The target is a hemoglobin-like flavoprotein from Roseobacteraceae, and the binder is a nanobody of 117 residues.

Target sequence, possibly one domain of the protein: MPPEQITIVQKSFQKVFLQKAEIANAFYEHLFASMPSARGMFQNDMQQQKEMFATMLVMTVRLLNRQDELAEVAKRLVLVHGRFGVTKDQFLLAGDAVVRALRDVLAEEFTPEVDAAWQQATQELVSRVAVMLPD

Starting nanobody sequence: QVQLQESGGGLVQAGGSLRLSCAASGSSLSNKLVGWYRQAPGKQRELVAVIHLSMIKYADSVKGRFTISRDNAKNTVYLQMDSLRPEDTAVYYCNAVDLIDEEYEYWGQGTQVTVSS

Co-folded model of the target and the binder:
């Protein structure tokens, strides 16, 4: 991933860092809209899940320029999602939901340049995880 | 070092209920991937239920009859088993996986569940 795109992702995320709970809310709304069956994977109380999503998002954005640490994040994502039977295609849909959530919260700040950078960042991480998940 | 202790097993008639407990010491279960597995004589150990944060999964054979839950204040994970059948007879094991600093699995000693017809 080009360093300029990493900078764009990190700068745009700084603008909405205090809204990370809103990003988590929007993520799960988009996830369940695109994959209604995913609701059966979760308890009704989503608070801990949303908090962990926000924490993982912050950490992942900070690590975009640290490939060895980002690889450890990917392994952790594979272990958890694999144990719950999340498929490759389901994880790709989750990646799409991340970008949609960022678009919702960044709003007018989500320029074509910001969109392209988030698409690339998400695609690289999600693809690294998805190839290790079952079909 | 995490230590897991299962309890709550026993003999029960078909259609009855049991509640298994997995109490942990040495570390918190709240961020761990915690599961119940079972092994009947001559069979492979199989996943029964797993919980992580808000995510839950059940084996198809127990859906609607078994419920996994967590009590973080007691550092304990439960398996409520309702509508028990003779084929549920097995040793039930608690498993925890540390996702942050170690990739190790921790296993309890197991508790026997016997369902008579």
């Amino acid at each position: 991933m080009p360093p300029e795109q990493i900078t764009i992702v990190q700068k745009s995320f700084q603008k909405v860092f205090l809204q990370k709970a809103e990003i988590a809310n929007a993520f799960y709304e988009h996830l369940f809209a695109s994959m209604p069956s995913a609701r059966g994977m979760f308890q009704n109380d989503m608070q801990q899940q949303k908090e962990m999503f926000a924490t993982m998002l912050v950490m992942t954005v900070r690590l975009l320029n640290r490939q060895d640490e980002l690889a450890e994040v990917a392994k952790r994502l594979v272990l958890v999602h694999g144990r719950f039977g999340v498929t490759k295609d389901q994880f790709l849909l989750a990646g799409d939901a991340v970008v949609r959530a960022l678009r919702d919260v960044l709003a007018e700040e989500f320029t074509p340049e910001v969109d392209a950078a988030w698409q690339q960042a998400t695609q690289e991480l999600v693809s690294r995880v998805a190839v290790m998940l079952p079909d | 070092q995490v230590q897991l202790q299962e309890s709550g097993g026993g003999l029960v008639q078909a259609g009855g209920s049991l509640r298994l407990s997995c109490a942990a010491s040495g570390s918190s279960l709240s961020n761990k991937l915690v599961g119940w597995y079972r092994q009947a004589p001559g069979k492979q150990r199989e996943l029964v239920a797993v919980i992580h944060l808000s995510m839950i999964k059940y084996a198809d054979s127990v859906k609607g009859r078994f419920t996994i839950s967590r009590d973080n204040a007691k550092n304990t994970v439960y398996l409520q088993m309702d509508s028990l059948r003779p084929e549920d007879t097995a040793v039930y094991y608690c498993n925890a996986v540390d996702l942050i600093d170690e990739e190790y699995e921790y296993w309890g000693q197991g508790t026997q569940v016997t369902v008579s017809s």

Structures and outcomes alike are computed, not measured: a mutant counts as a stronger or weaker binder according to how the interface scores in its predicted structure.

What happens when two CDR2 residues of the starting design become aromatic together, I51Y + L53F? The mutant is expected to be a weaker binder, so the working design stays as it is. I51 only grazes the target's Q43 and F84, and Y51 still only grazes F84. L53 lies against the target's Q49 and M52, and F53 adds Q48. The contacts don't explain the loss, and the pair can't be split into separate effects.

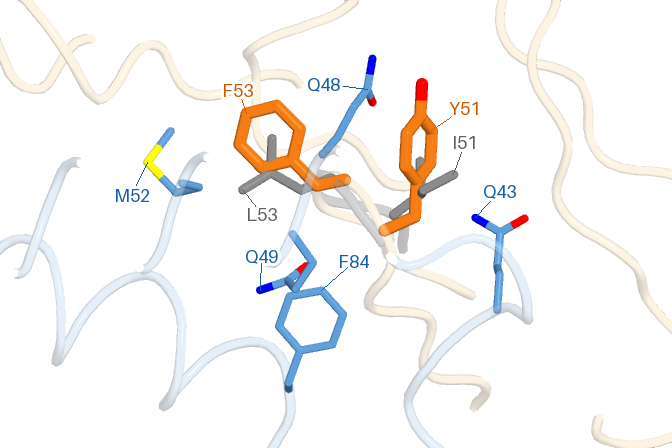
Close-up of I51Y and L53F, with the old side chains gray, the new ones orange and the target's Q43, Q48, Q49, M52 and F84 blue. Each close-up shows one of several predicted models, with close polar atoms joined by dashes; the text counts only contacts that most of the models share.

Can the CDR1 leucine that rests against the target's R83 and F84 be exchanged for a larger aromatic residue, L33F? The substitution is predicted to destabilize the complex severely, and it is dropped. F33 can't be placed reliably against the target at all, so there are no new contacts to compare. Perhaps the ring is too large for the space that leucine fills.

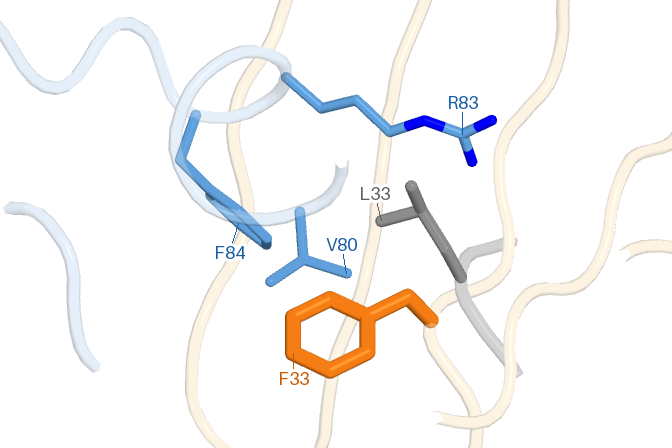
Close-up of L33F, with the target's V80, R83 and F84.

What does a negative charge in CDR2 do when a CDR3 leucine changes shape at the same time, V50D + L99I? Predicted affinity stays about level, and neither substitution is kept. D50 still lies against the target's R83 and F84 and adds a salt bridge with R83. I99 keeps its contact with the target's L79 and V80 but loses the backbone hydrogen bond that L99 makes to R76. The gain and the loss may offset each other.

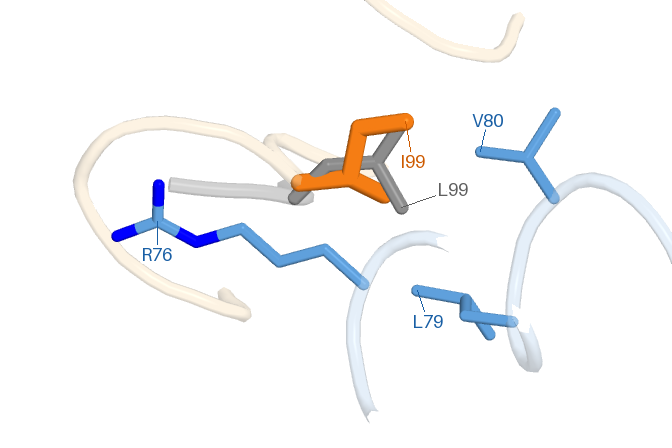
Close-up of L99I, with the target's R76, L79 and V80.

How does the CDR2 histidine beside the target's V80 and F84 compare with a phenylalanine, H52F? This mutant is expected to be a stronger binder, and H52F joins the working design. F52 holds on to V80 and F84 and reaches the target's M52 as well. Nearby, the side chain of S54 trades a hydrogen bond to the backbone of the target's D45 for one to Q49. A likely reason for the gain is that an apolar ring suits these apolar neighbors better than histidine does.

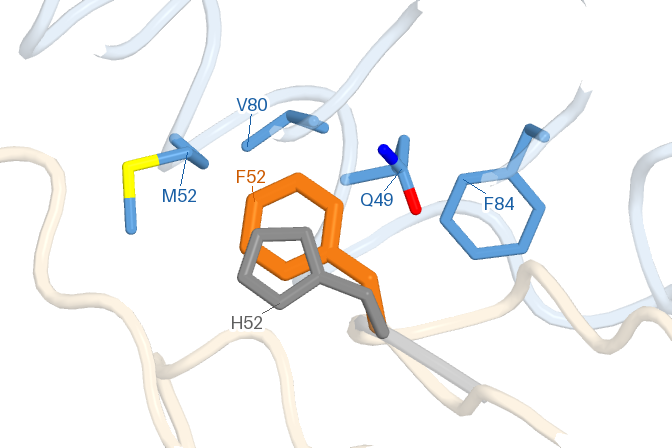
Close-up of H52F, with the target's Q49, M52, V80 and F84.

Next come two conservative-looking CDR2 changes, S54N + I56L: does the surface notice them? It does, and the modelled interface deteriorates, so both are left out. S54 hydrogen-bonds to the target's Q49 through both its backbone and its side chain. N54 loses both bonds and gains one from its side chain to the backbone of D45, while its backbone pairing with Q43 survives. I56 sits firmly against Q43, whereas L56 makes only faint contacts. Losing the Q49 bonds may matter, but the two substitutions are not separated.

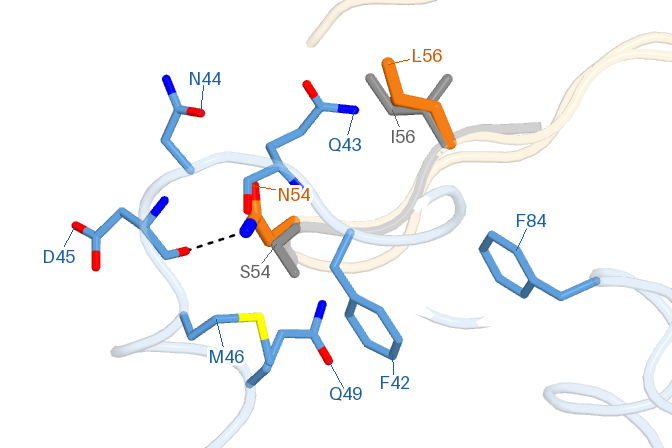
Close-up of S54N and I56L, with the target's F42, Q43, N44, D45, M46, Q49 and F84.

What if the side chain at that same serine is removed altogether, S54G? Predicted affinity falls, and serine stays. G54 keeps the backbone hydrogen bonds to the target's Q43 and Q49, but the side-chain bond to Q49 disappears, along with the packing against Q43. With only one residue changed, the loss belongs to this position, and the missing hydroxyl is a plausible cause.

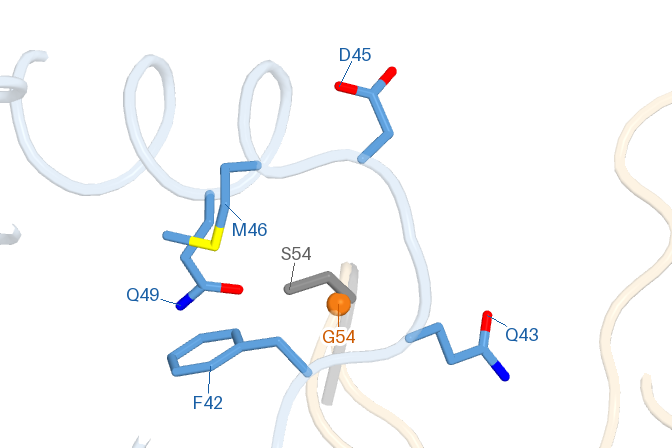
Close-up of S54G, with the target's F42, Q43, D45, M46 and Q49.

Can CDR2 give up a long side chain while CDR3 swaps one apolar residue for another, M55A + I100L? The pair is predicted to stabilize the complex, and both substitutions enter the working design. M55 spans the target's M41, F42, Q49 and F84, while A55 keeps only F42 and F84. I100 touches the target's T55, and L100 touches both T55 and M52. The added apolar contact with M52 may help, but the credit can't be divided between the two.

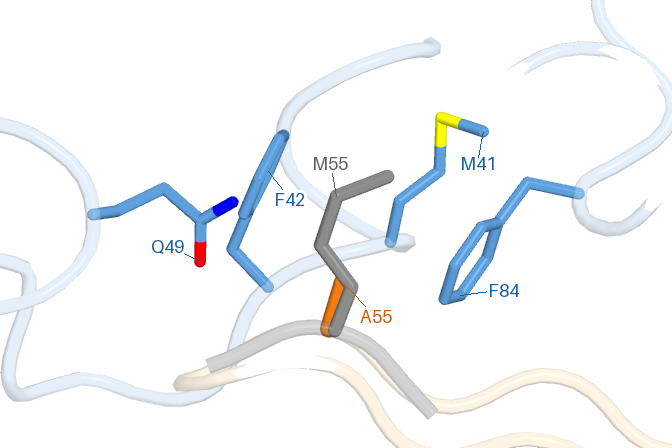
Close-up of M55A, with the target's M41, F42, Q49 and F84.

Does CDR1 position 33 accept a smaller apolar residue, L33V? The mutant is expected to bind about as well as the working design, which keeps its leucine. L33 lies against the target's V80, R83 and F84, and V33 retains only V80. Despite that thinner contact the prediction hardly moves, which suggests that a modest loss of bulk is tolerated here.

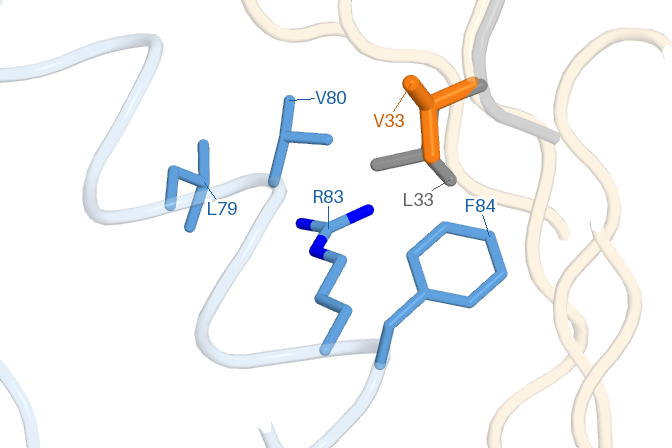
Close-up of L33V, with the target's L79, V80, R83 and F84.

With F52, A55 and L100 now in place, does S54G fare any differently in CDR2? No: the mutant is again expected to be a weaker binder, and S54 remains. The backbone bonds to the target's Q43 and Q49 persist, while the side-chain bond to Q49 is lost once more. The framework residue L47 also loses its contact with the target's R83. The repeat supports the inference that serine's hydroxyl is useful here.

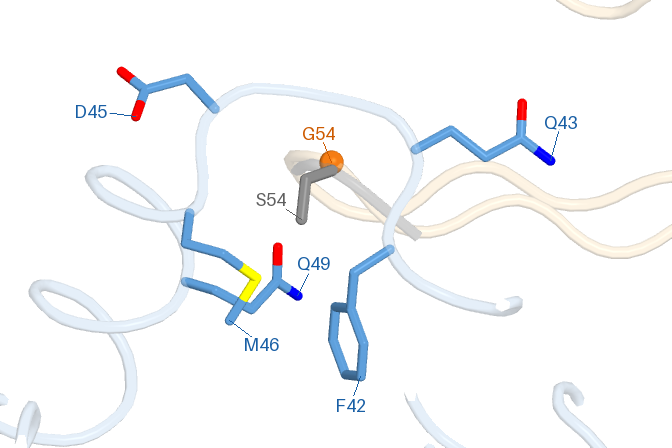
Close-up of S54G in the updated design, with the target's F42, Q43, D45, M46 and Q49.

What follows when two apolar CDR2 residues are trimmed together, one of them also becoming polar, V50A + L53T? Predicted affinity falls sharply, and the pair is rejected. V50 touches the target's R83 and F84, and A50 keeps only F84. T53 gains a hydrogen bond to the target's Q49 but loses L53's contact with M52, and L100 lets go of M52 too. The lost apolar contact probably outweighs the new bond, though the two substitutions can't be told apart.

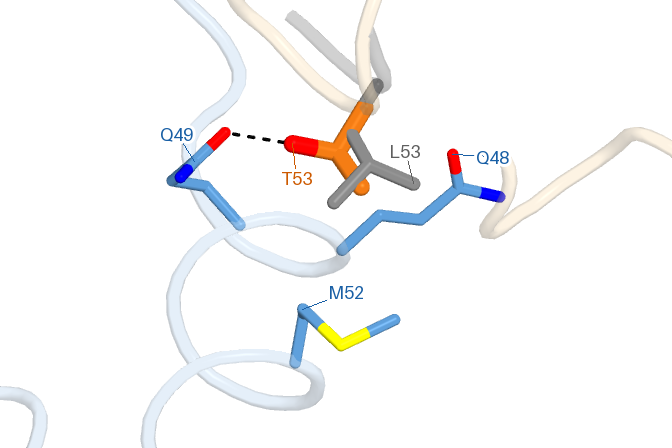
Close-up of L53T, with the target's Q48, Q49 and M52.

Could two lysines help, one in CDR1 and one in CDR3, N31K + D101K? The modelled interface improves, and both are carried forward. K31 brushes the target's M52 just as N31 does. D101 is only lightly in contact with the target's R76, whereas K101 forms a hydrogen bond to it. That bond comes from the backbone, not from the lysine side chain, so the contacts don't clearly explain why lysine helps, or which of the two matters.

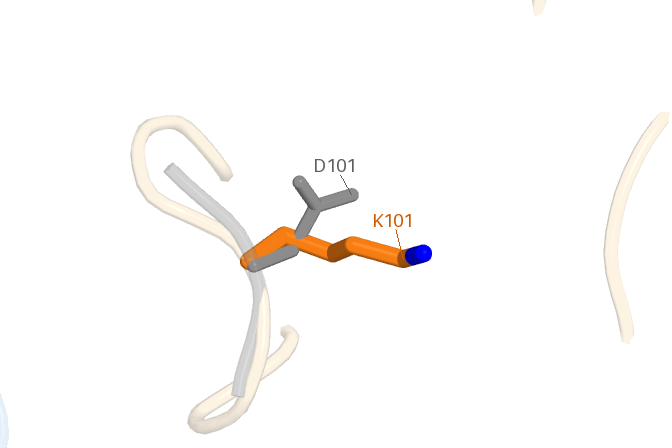
Close-up of D101K, where no target residue is close enough to be drawn.

How much rests on the phenylalanine in CDR2, if it becomes a small polar residue while CDR3 gains a charge, F52S + N95D? This mutant is predicted to destabilize the complex strongly, and the working design is unchanged. S52 keeps the target's F84 but loses M52 and V80. D95 turns N95's hydrogen bond with the target's R83 into a salt bridge. That stronger polar link apparently doesn't make up for the ring's lost apolar contact, although the pair is tested only together.

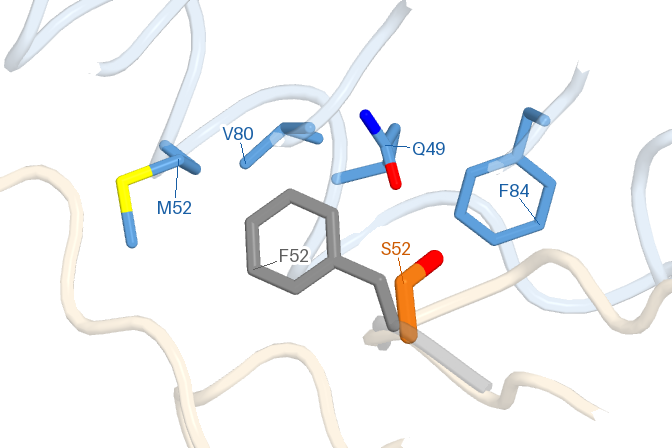
Close-up of F52S, with the target's Q49, M52, V80 and F84.

Would a large aromatic residue at CDR2 position 50 make more of the target's R83, V50Y? The mutant is expected to be a much weaker binder, and valine stays. Yet its contacts look richer: V50 touches only F84, while Y50 touches F84 and R83 and adds a hydrogen bond to R83. The contacts therefore don't explain the drop. Tyrosine's extra bulk may cost more than its new contacts return.

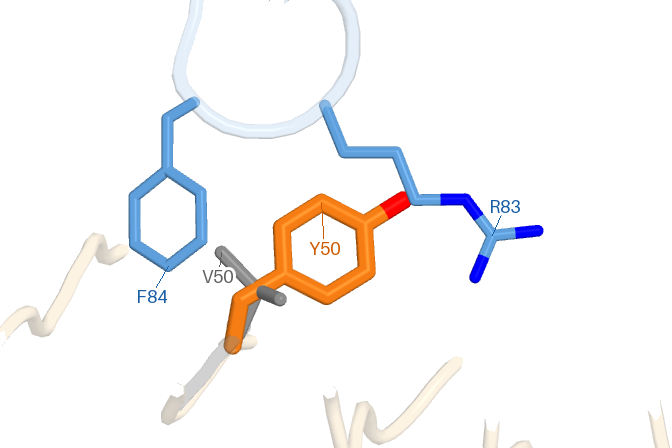
Close-up of V50Y, with the target's R83 and F84.

Can two CDR2 side chains change only slightly, one gaining a hydroxyl and the other a methyl, F52Y + S54T? Predicted affinity falls steeply, so neither is adopted. Y52 keeps the target's V80 and F84 but loses M52. T54 keeps its side-chain bond to Q49 and its backbone pairing with Q43, but not the backbone bond to Q49. A polar hydroxyl may sit poorly among apolar neighbors, though the blame can't be assigned to either substitution.

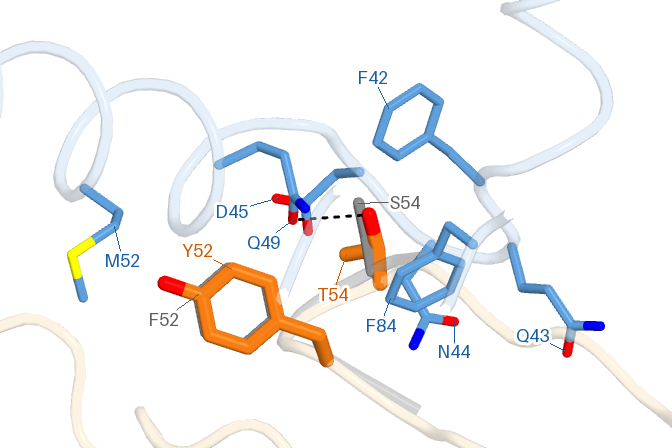
Close-up of F52Y and S54T, with the target's F42, Q43, N44, D45, Q49, M52 and F84.

What if the CDR2 ring is removed entirely and a CDR3 acid becomes apolar, F52G + E105L? The modelled interface deteriorates badly, and the pair is discarded. G52 has only a trace of contact with the target's F84, and M52 and V80 are gone. E105 forms a salt bridge with the target's R83, which L105 can't do. Both losses are plausible causes, and nothing here ranks them.

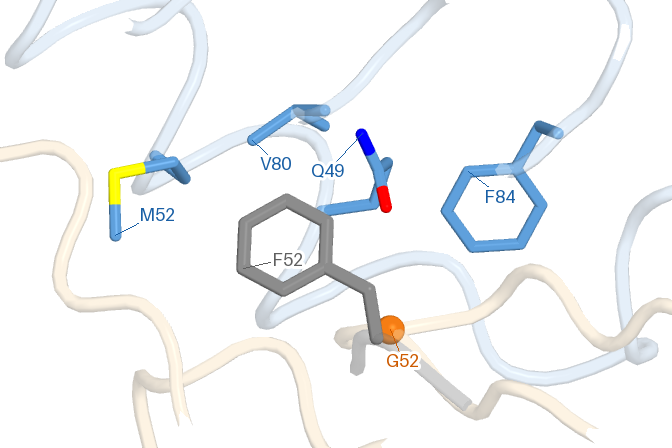
Close-up of F52G, with the target's Q49, M52, V80 and F84.

How does CDR3 respond to a positive charge next to a neutralized aspartate, D98N + L99R? The mutant is expected to be a far weaker binder, and the working design keeps D98 and L99. Position 98 has no steady contact before or after. L99 lies against the target's R76 and V80. R99 loses that packing and, despite a backbone hydrogen bond to R76, brings a like charge close to it. That repulsion is a reasonable explanation.

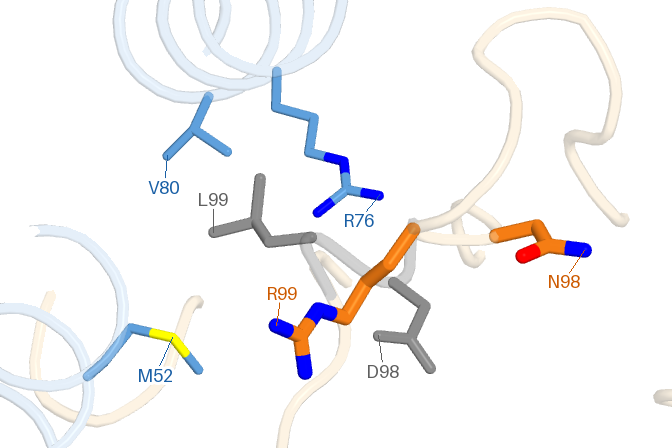
Close-up of D98N and L99R, with the target's M52, R76 and V80.

Does reversing the charge at CDR3 position 103 matter, E103K? Predicted affinity barely changes, and the substitution is not kept. E103 is only loosely in contact with the target's R76, and K103 has no steady contact at all. With so little contact to lose, a small effect is unsurprising.

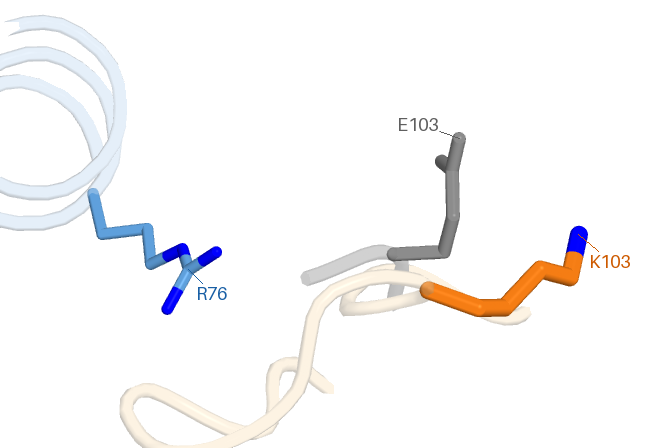
Close-up of E103K, with the target's R76.

And if the same glutamate becomes apolar instead, E103L? This substitution is predicted to stabilize the complex, and it joins the working design. L103 settles against the target's K75, R76 and L79, where E103 has only a slight contact with R76. L33 shifts too, gaining L79 and losing F84. An apolar side chain probably suits L79 and the carbon-rich stretches of the two basic residues.

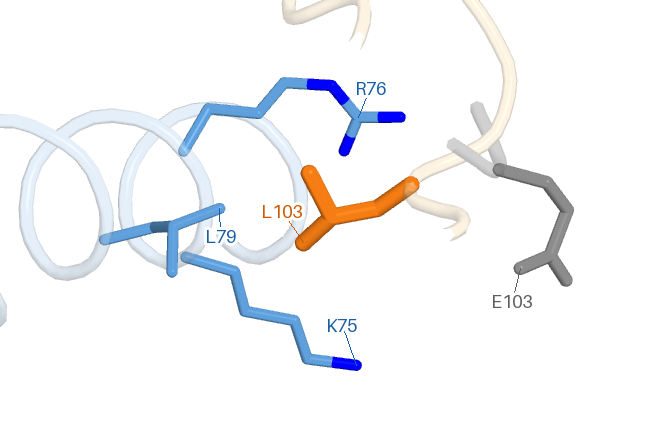
Close-up of E103L, with the target's K75, R76 and L79.

Which design is the overall best? It is the one carrying N31K, H52F, M55A, I100L, D101K and E103L, and it is predicted to bind far more strongly than the start.

Final nanobody sequence: QVQLQESGGGLVQAGGSLRLSCAASGSSLSKKLVGWYRQAPGKQRELVAVIFLSAIKYADSVKGRFTISRDNAKNTVYLQMDSLRPEDTAVYYCNAVDLLKELYEYWGQGTQVTVSS

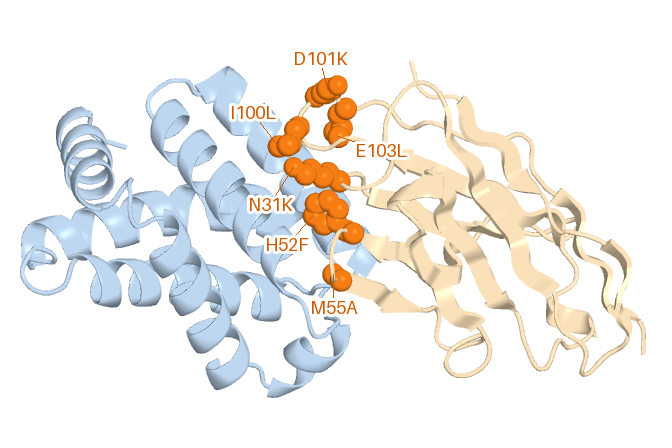
The whole final complex, with the target pale blue, the binder pale orange and the side chains that differ from the start shown as orange spheres.

What, then, does this target want from a binder? The predictions favor an apolar aromatic residue at binder position 52, facing the target's M52, V80 and F84. Phenylalanine improves on histidine, while serine, glycine and tyrosine all do much worse, each alongside a second substitution. Position 54 favors serine, which bonds to the target's Q49: glycine alone loses twice, and asparagine and threonine lose in pairs.

Size matters at the apolar positions. Position 33 tolerates leucine or valine but not phenylalanine, and position 50 favors valine over tyrosine. Leucine is the safest choice at 53, though its alternatives are tried only in pairs. In CDR3, leucine at 103 is a clear gain, and 99 should stay apolar, since arginine there, tested with D98N, puts like charge near the target's R76. The target's R83 is met by polar or acidic partners, N95 and E105. The gains from M55A + I100L and N31K + D101K are best treated as shared.

The things to avoid are oversized rings at 33 and 50, small or polar replacements at 52, and added positive charge beside R76 at 99.